The target is a DUF433 domain-containing protein from Planctomycetota.

Target sequence: MTERITSDPQVCGGEPCIKGTRIPIRIILSHIAAGKDCATIVKQLPRIQKKDIIACLEYAAYLATEKSVL

Starting nanobody, numbered sequentially along its chain: QVQLQESGGGLVQAGGSLRLSCKASGIISSNILMTWYRQAPGKERELVALIYKGFPPHTVDSVKGRFTISRDNVQNTVYLEMNNLKPEDTAVYYCNALDIRSRLSYWGQGTQVTVSS

Predicted structure:
């Protein structure tokens, strides 16, 4: 749903990834769950912007409302 | 395990302000994403704002500059400060708690916000 996330079968097997990267949002969410803040994640994954991390949180929130496999 | 109670809704004139509260009780981990949603009659539920420990609060573009989300960790309460309200903000507002690790989510009952012109 967000413009910063893409699901392309040719990229990450169709897993949602940050657009322009091959980094799945699952990886970003695991960093968040480990307690890392925004600045730390950007430093460890320099291709990721702060807005990308916020988009991952938006995506997680939307999945919670869809009654899907989240 | 987590129970959410929204409050602060009501009837307000356009241009006015309201502050919604979402008090959380039960077992609350540090991995909880707190979110405000709203749903107007005949429309799909839409995200309004979210807050997560260690990250800047975020509001969607449609309410940016007018709504602010904040959290009081001592009271386990999340707030949505709504300013310059417009009739199109009329909706039932819900808070949601999502445990990012377990992916379990919990919903409040909702609080009605009505903005008259």
């Amino acid at each position: 749903m967000t413009e910063r996330i893409t699901s392309d079968p040719q990229v990450c097997g169709g897993e949602p990834c940050i657009k322009g990267t091959r980094i799945p949002i699952r990886i970003i969410l695991s960093h968040i769950a480990a307690g890392k803040d925004c600045a730390t994640i950007v430093k460890q994954l320099p291709r990721i912007q702060k807005k990308d991390i916020i988009a991952c949180l938006e995506y997680a929130a939307y999945l919670a409302t869809e009654k899907s496999v989240l | 395990q987590v129970q959410l109670q929204e409050s602060g809704g009501g009837l307000v004139q356009a241009g006015g302000s309201l502050r919604l509260s979402c008090k959380a009780s039960g077992i609350i981990s540090s991995n909880i994403l707190m979110t405000w949603y709203r749903q107007a009659p005949g429309k799909e539920r839409e995200l309004v704002a979210l807050i997560y420990k260690g990250f800047p609060p975020h509001t969607v573009d449609s309410v940016k500059g007018r709504f602010t989300i904040s959290r009081d960790n001592v009271q386990n309460t999340v707030y949505l400060e709504m300013n310059n309200l417009k009739p199109e903000d009329t909706a039932v507002y819900y808070c949601n708690a999502l445990d990012i690790r377990s992916r379990l989510s919990y919903w409040g009952q909702g609080t009605q916000v009505t903005v008259s012109s």

Nothing here is tested at the bench: the structures and all changes in binding are computed predictions.

Problem: Should a mutant carrying L33M and R103M be considered a downgrade from the starting design?

Solution: No, it is predicted to be essentially a lateral move. In the binder's CDR1, M33 rests against target L57 and A61 just as leucine does. In CDR3, R103 has no lasting contact, whereas M103 reaches target A60 and L63. That extra nonpolar contact brings no net gain for the pair, so the starting sequence remains the working design.

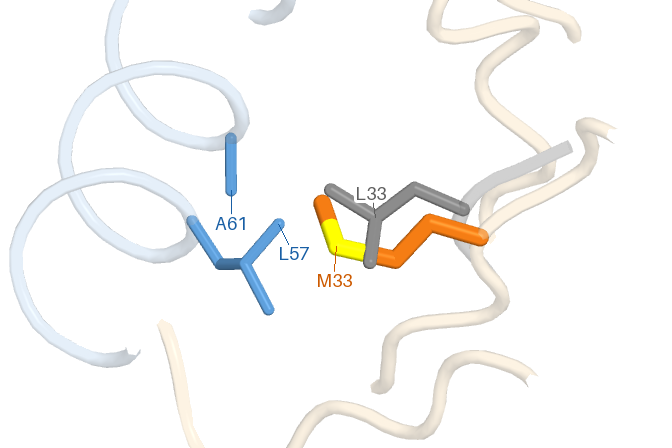
L33M beside target L57 and A61, with the old side chain in gray, the new one in orange and target residues in blue. Each close-up shows one of several predicted models, with close polar atoms joined by dashes; a bond that most other predictions lack is treated as absent in the text.

Problem: Should a mutant with P57T and I100M take priority when choosing which binders to make?

Solution: Yes, prioritize it; predicted binding rises. Binder position 57, in CDR2, makes no lasting contact as either proline or threonine. In CDR3, I100 sits against target A33, while M100 brushes a wider patch formed by L29, I32, A33, L57 and A60. A flexible methionine may suit this nonpolar surface, or removing proline may relax CDR2, but the two effects cannot be separated. Both swaps enter the working design.

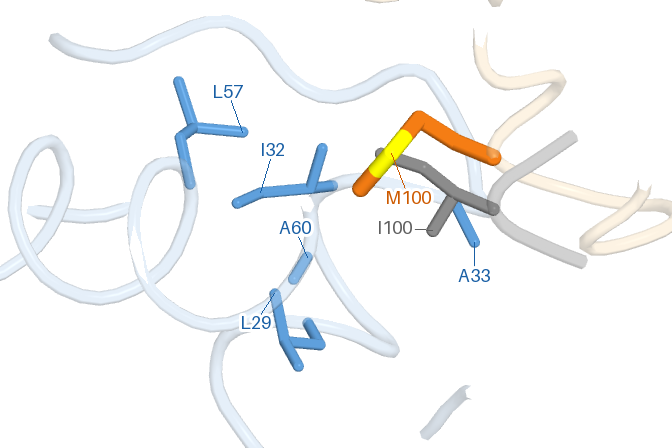
I100M among target L29, I32, A33, L57 and A60.

Problem: Would S102T and S105N, both in CDR3, disrupt binding to the target?

Solution: No, they are predicted to enhance it. Binder residue 102 has no settled contact before or after. S105 only grazes target A64, but the longer N105 forms a hydrogen bond to that residue's backbone. The mutant comes out ahead even though binder H58 loses its hydrogen bond to target E58. The new bond is a plausible contributor, though S102T may also matter. Both swaps are carried forward.

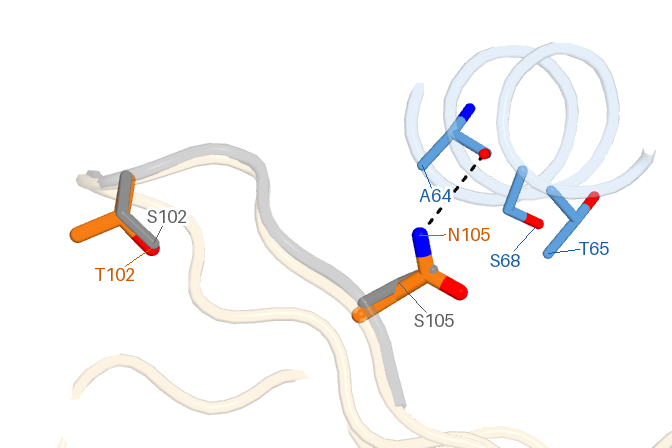
S105N and S102T, shown with target A64, T65 and S68.

Problem: Do F55R and L98I strengthen the binder's hold on the target?

Solution: No, modelled binding gets far weaker. Binder F55, in CDR2, nestles among target I32, D37, C38, I41, I53 and L57, a largely nonpolar pocket. Arginine gives up those contacts and puts its positive charge near that of target K50. The backbone hydrogen bond between binder G54 and target C38 also disappears.

In CDR3, I98 keeps leucine's contact with target A64, and new hydrogen bonds from binder N31 to the backbone of target I32 and A33 do not rescue the mutant. The vacated pocket and charge repulsion are the likeliest causes, although L98I may add to the loss. Neither swap is kept.

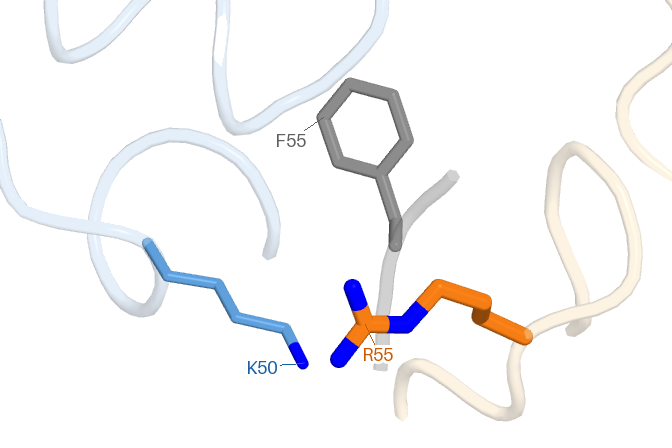
F55R near target K50, with the old binder laid onto the new pose.

Problem: Do Y52F and N105T strengthen or weaken the complex?

Solution: Neither, according to the prediction. In the binder's CDR2, F52 lies against target I32 and L57 as tyrosine does. T105 loses the hydrogen bond to the backbone of target A64 and only skims A64 and S68. Unless the swaps offset each other, neither that bond nor the tyrosine hydroxyl is essential. The working design is unchanged.

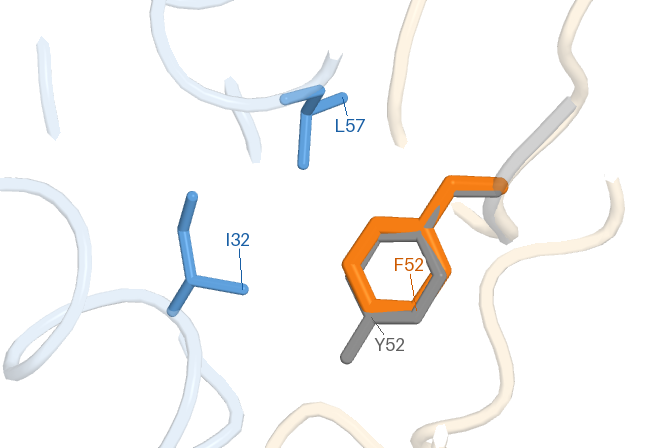
Y52F beside target I32 and L57.

Problem: Would Y52D be likely to compromise the binder's hold?

Solution: Yes, it is predicted to do so severely. The mutant cannot be placed reliably on the target, so its contacts are unknown. The swap replaces a ring that covers target I32 and L57 with a short, negatively charged side chain. Stripping water from a carboxylate is costly, and these nonpolar neighbors would offer little in return, which probably explains the result. Y52 stays.

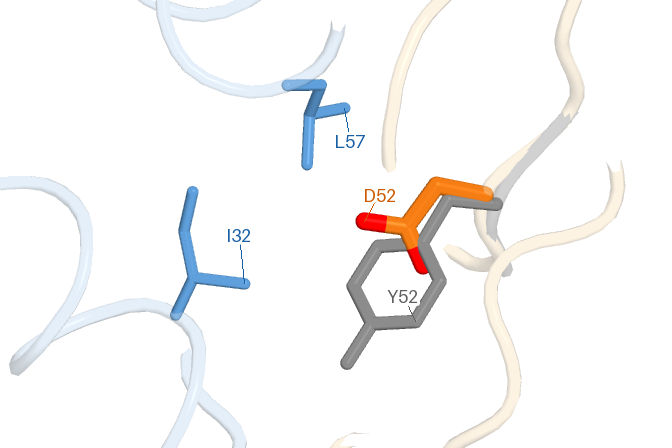
Y52D near target I32 and L57, with the mutant laid onto the earlier design's pose.

Problem: Is a mutant with T35E and G54S a step down from the working design?

Solution: Yes, a steep one in the prediction, and no dependable binding pose emerges. Binder T35, in CDR1, lightly touches target A61, so glutamate could bring a charge against a nonpolar spot. Binder G54 makes a backbone-to-backbone hydrogen bond with target C38, a close approach that may need glycine's small size or unusual backbone freedom. Either swap could be responsible, and both are dropped.

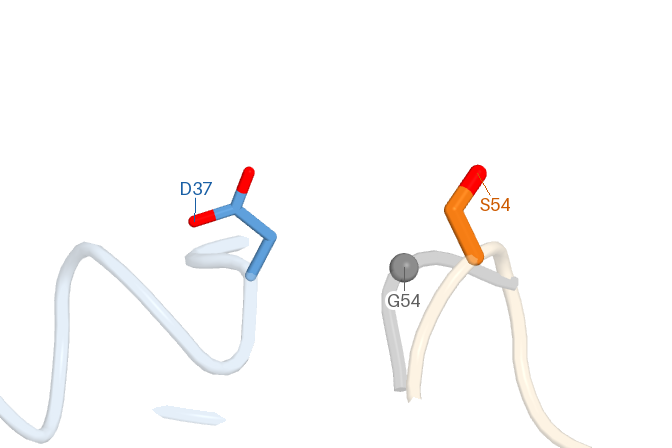
G54S near target D37, with the mutant laid onto the earlier design's pose.

Problem: Does Y52F on its own deserve priority?

Solution: There is no particular reason to favor it; predicted binding is about the same. Phenylalanine preserves the contacts with target I32 and L57. With no second swap to confuse matters, this mutant indicates that the hydroxyl contributes little and that nonpolar contact is what counts here. The working design retains Y52.

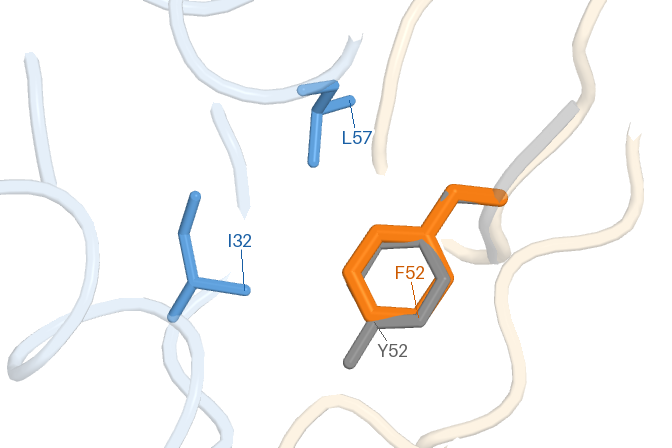
Y52F, as a single swap, against target I32 and L57.

Problem: Would N96L and L98M, both in CDR3, disturb binding?

Solution: Yes, binding is expected to suffer. Binder residue 96 trades a glancing contact with target T65 for equally light ones with A61 and A64. M98 keeps leucine's contact with A64 and adds A60. Binder framework residues Y37 and L47 gain contacts with target A61 and E58, respectively, while binder P56 comes away from target I54. These changes suggest a shifted fit but do not clearly explain the decline. Neither swap is adopted.

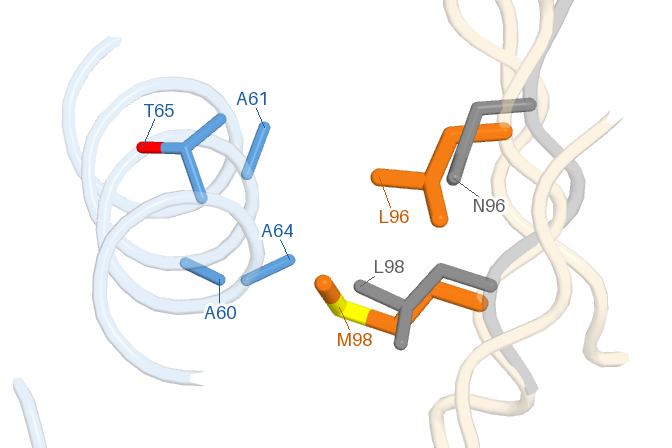
L98M and N96L beside target A60, A61, A64 and T65.

Problem: Does L50F tighten the binder's grip?

Solution: No, computed binding stays roughly where it is. Binder L50, in CDR2, leans on target L57 and E58, and the larger phenylalanine extends that contact to I54. There appears to be room for a ring along this helix, but no reward for adding one. The working design keeps leucine.

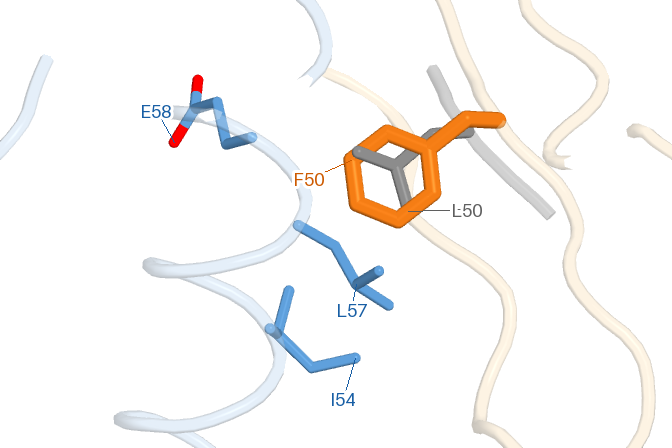
L50F against target I54, L57 and E58.

Problem: Do T35N and P56Y make the complex stronger or weaker?

Solution: Much weaker, by prediction, and the mutant's placement is too uncertain to assign contacts. In the working design, binder P56 fits against target C38 and I54, right beside the pocket occupied by binder F55. Tyrosine could crowd this spot and would remove proline's constraint on CDR2. Asparagine at binder position 35 would also put a more polar group near target A61. The blame cannot be divided, and both swaps are set aside.

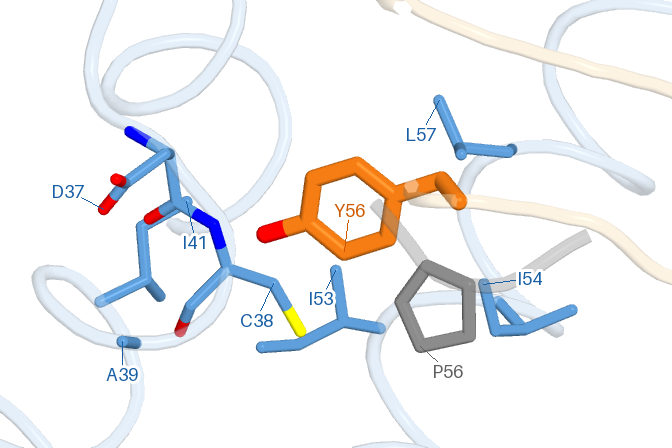
P56Y near target C38, I54 and their neighbors, with the mutant laid onto the earlier design's pose.

Problem: Are L33V and L98M likely to compromise the hold on the target?

Solution: Yes, the predicted hold loosens. Binder L33 grazes target L57 and A61, while the shorter valine grazes only L57. M98 now rests on target A60 in place of A64. Binder L50 loses contact with target E58, although binder N31 gains a hydrogen bond to the backbone of target A33 and binder Y37 meets target A61. L98M has now appeared in two weaker mutants, which makes it suspect, but each includes another swap. The working design stands.

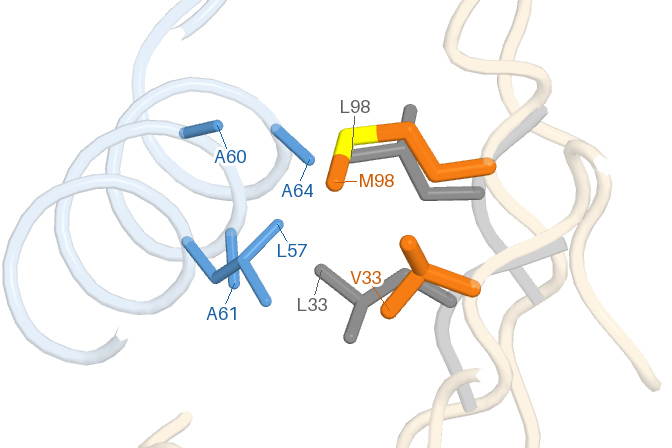
L98M and L33V beside target L57, A60, A61 and A64.

Problem: Should a mutant with L33W and P56D count as a downgrade?

Solution: Yes, the prediction is a major downgrade, with no trustworthy pose. Tryptophan may be too bulky for the space that binder L33 occupies near target L57 and A61. Aspartate replaces the nonpolar proline ring next to target C38 and I54 with a charge, and may loosen the loop as well. Either change could spoil the fit, and neither is carried forward.

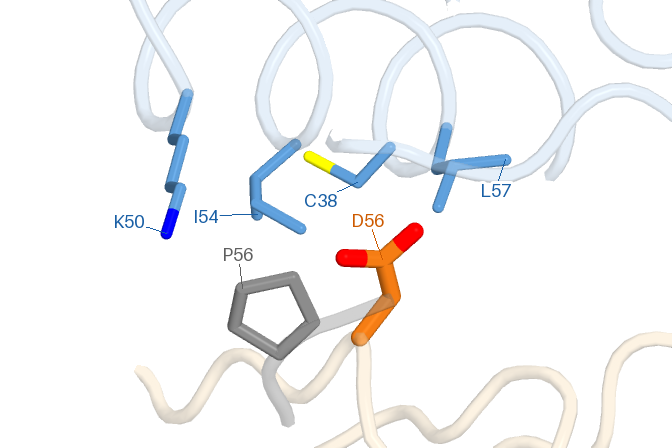
P56D near target C38, K50, I54 and L57, with the mutant laid onto the earlier design's pose.

Problem: Should F55L move up the list of binders to make?

Solution: No, move it down; predicted binding falls. Leucine still touches target I32, D37, C38, I53 and L57, but no longer reaches I41. Its neighbors also shift: binder G54 loses its backbone bond to target C38, binder P56 leaves target I54, and binder Y52 leaves target L57.

New hydrogen bonds, from binder Y52 to the backbone of target I32 and from binder H58 to target E58, do not make up the difference. Because this is a single swap, it suggests that being nonpolar is not enough and that the pocket favors phenylalanine's size and shape. F55 stays.

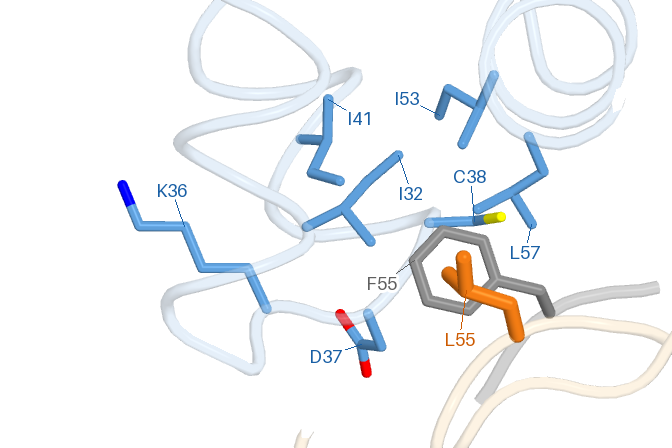
F55L among target I32, K36, D37, C38, I41, I53 and L57.

Problem: Would T35I interfere with binding?

Solution: No, modelled binding looks undisturbed. Isoleucine turns the light touch of binder T35 on target A61 into a fuller contact. The position evidently accepts a branched nonpolar side chain, though the closer fit brings no clear benefit. Threonine remains in the working design.

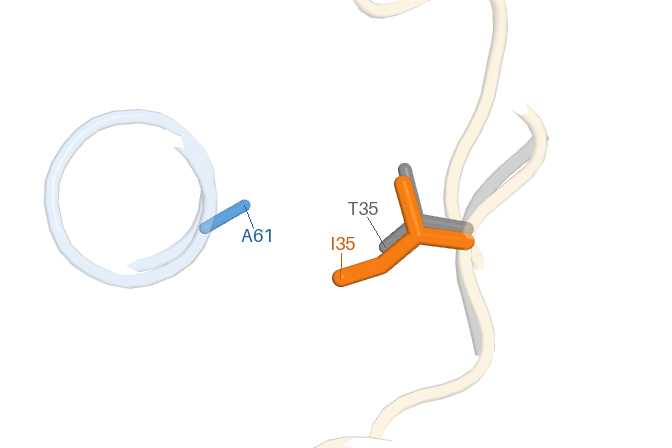
T35I next to target A61.

Problem: Do N96T and L98V give the binder a firmer hold?

Solution: No, the predicted hold is far weaker. T96 loses the faint contact with target T65, while V98 still touches target A64. Elsewhere, binder Y37 gains a hydrogen bond to the backbone of target Y62, and binder L33 and L47 settle against target A61 and E58, respectively. The contacts do not account for so large a drop. Both new side chains branch close to the backbone and might alter the shape of CDR3, but that is conjecture. Both swaps are discarded.

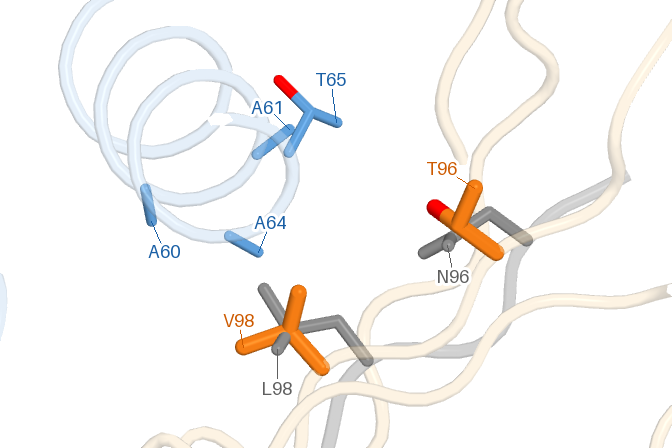
L98V and N96T beside target A60, A61, A64 and T65.

Problem: Does Y52M strengthen or weaken the complex?

Solution: It strengthens it, according to the model. Methionine keeps the contact with target I32 and gives up L57, which binder L33 now rests against more fully. Binder N31 also gains a hydrogen bond to the backbone of target A33. A slimmer, flexible side chain may let CDR1 settle closer while preserving the nonpolar character that tyrosine and phenylalanine supply and aspartate lacks. The swap joins the working design.

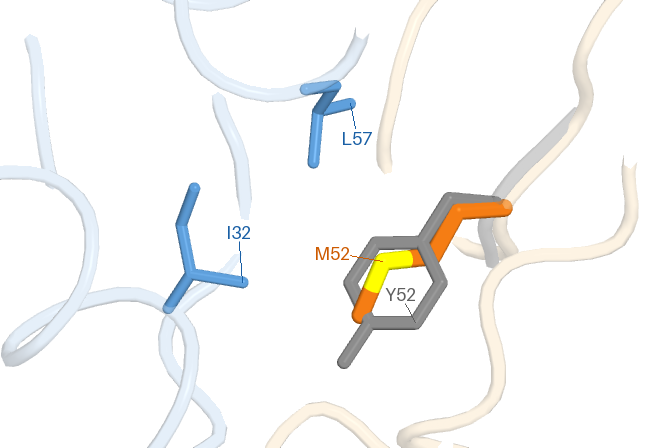
Y52M beside target I32 and L57.

The best design overall carries Y52M, P57T, I100M, S102T and S105N. It is predicted to bind far better than the starting nanobody, and its interface is modelled with confidence.

Final sequence: QVQLQESGGGLVQAGGSLRLSCKASGIISSNILMTWYRQAPGKERELVALIMKGFPTHTVDSVKGRFTISRDNVQNTVYLEMNNLKPEDTAVYYCNALDMRTRLNYWGQGTQVTVSS

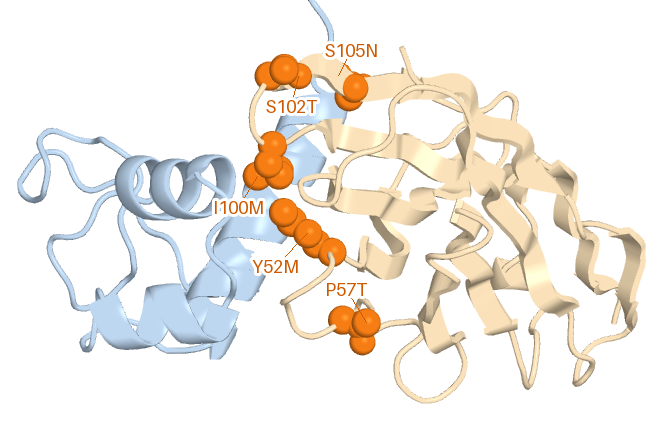
The whole final complex, with the target in pale blue, the binder in pale orange and the side chains that differ from the start as orange spheres.

The predictions favor a binder that covers this target's largely nonpolar helical surface with well-fitted side chains. The anchor is phenylalanine at binder position 55, in the pocket around target I32, C38, I41, I53 and L57. Flanking it, binder G54 bonds to the backbone of target C38, and binder P56 lies against C38 and I54. Both look worth preserving, although neither is changed alone. Binder position 52 favors a nonpolar side chain against target I32, with methionine the best of those tried.

Along the neighboring helix, the predictions support keeping leucine at binder positions 33 and 50, against target L57, and at 98, against target A60 and A64. Every mutant that replaces L98 fares worse, though always with a second swap present. Binder M100 near target I32 and N105 near target A64 each arrive in an improved pair, so their individual worth is uncertain. Binder N31 and Y37 add hydrogen bonds to the backbone of target A33 and A61, and binder Y37 and W107 cover target T65.

The models argue against charge at binder positions 52 and 55 and against shrinking F55. More tentatively, they disfavor bulky or charged replacements for binder P56 and strongly polar ones for T35. Added contact alone, as with L50F and T35I, does not raise predicted binding.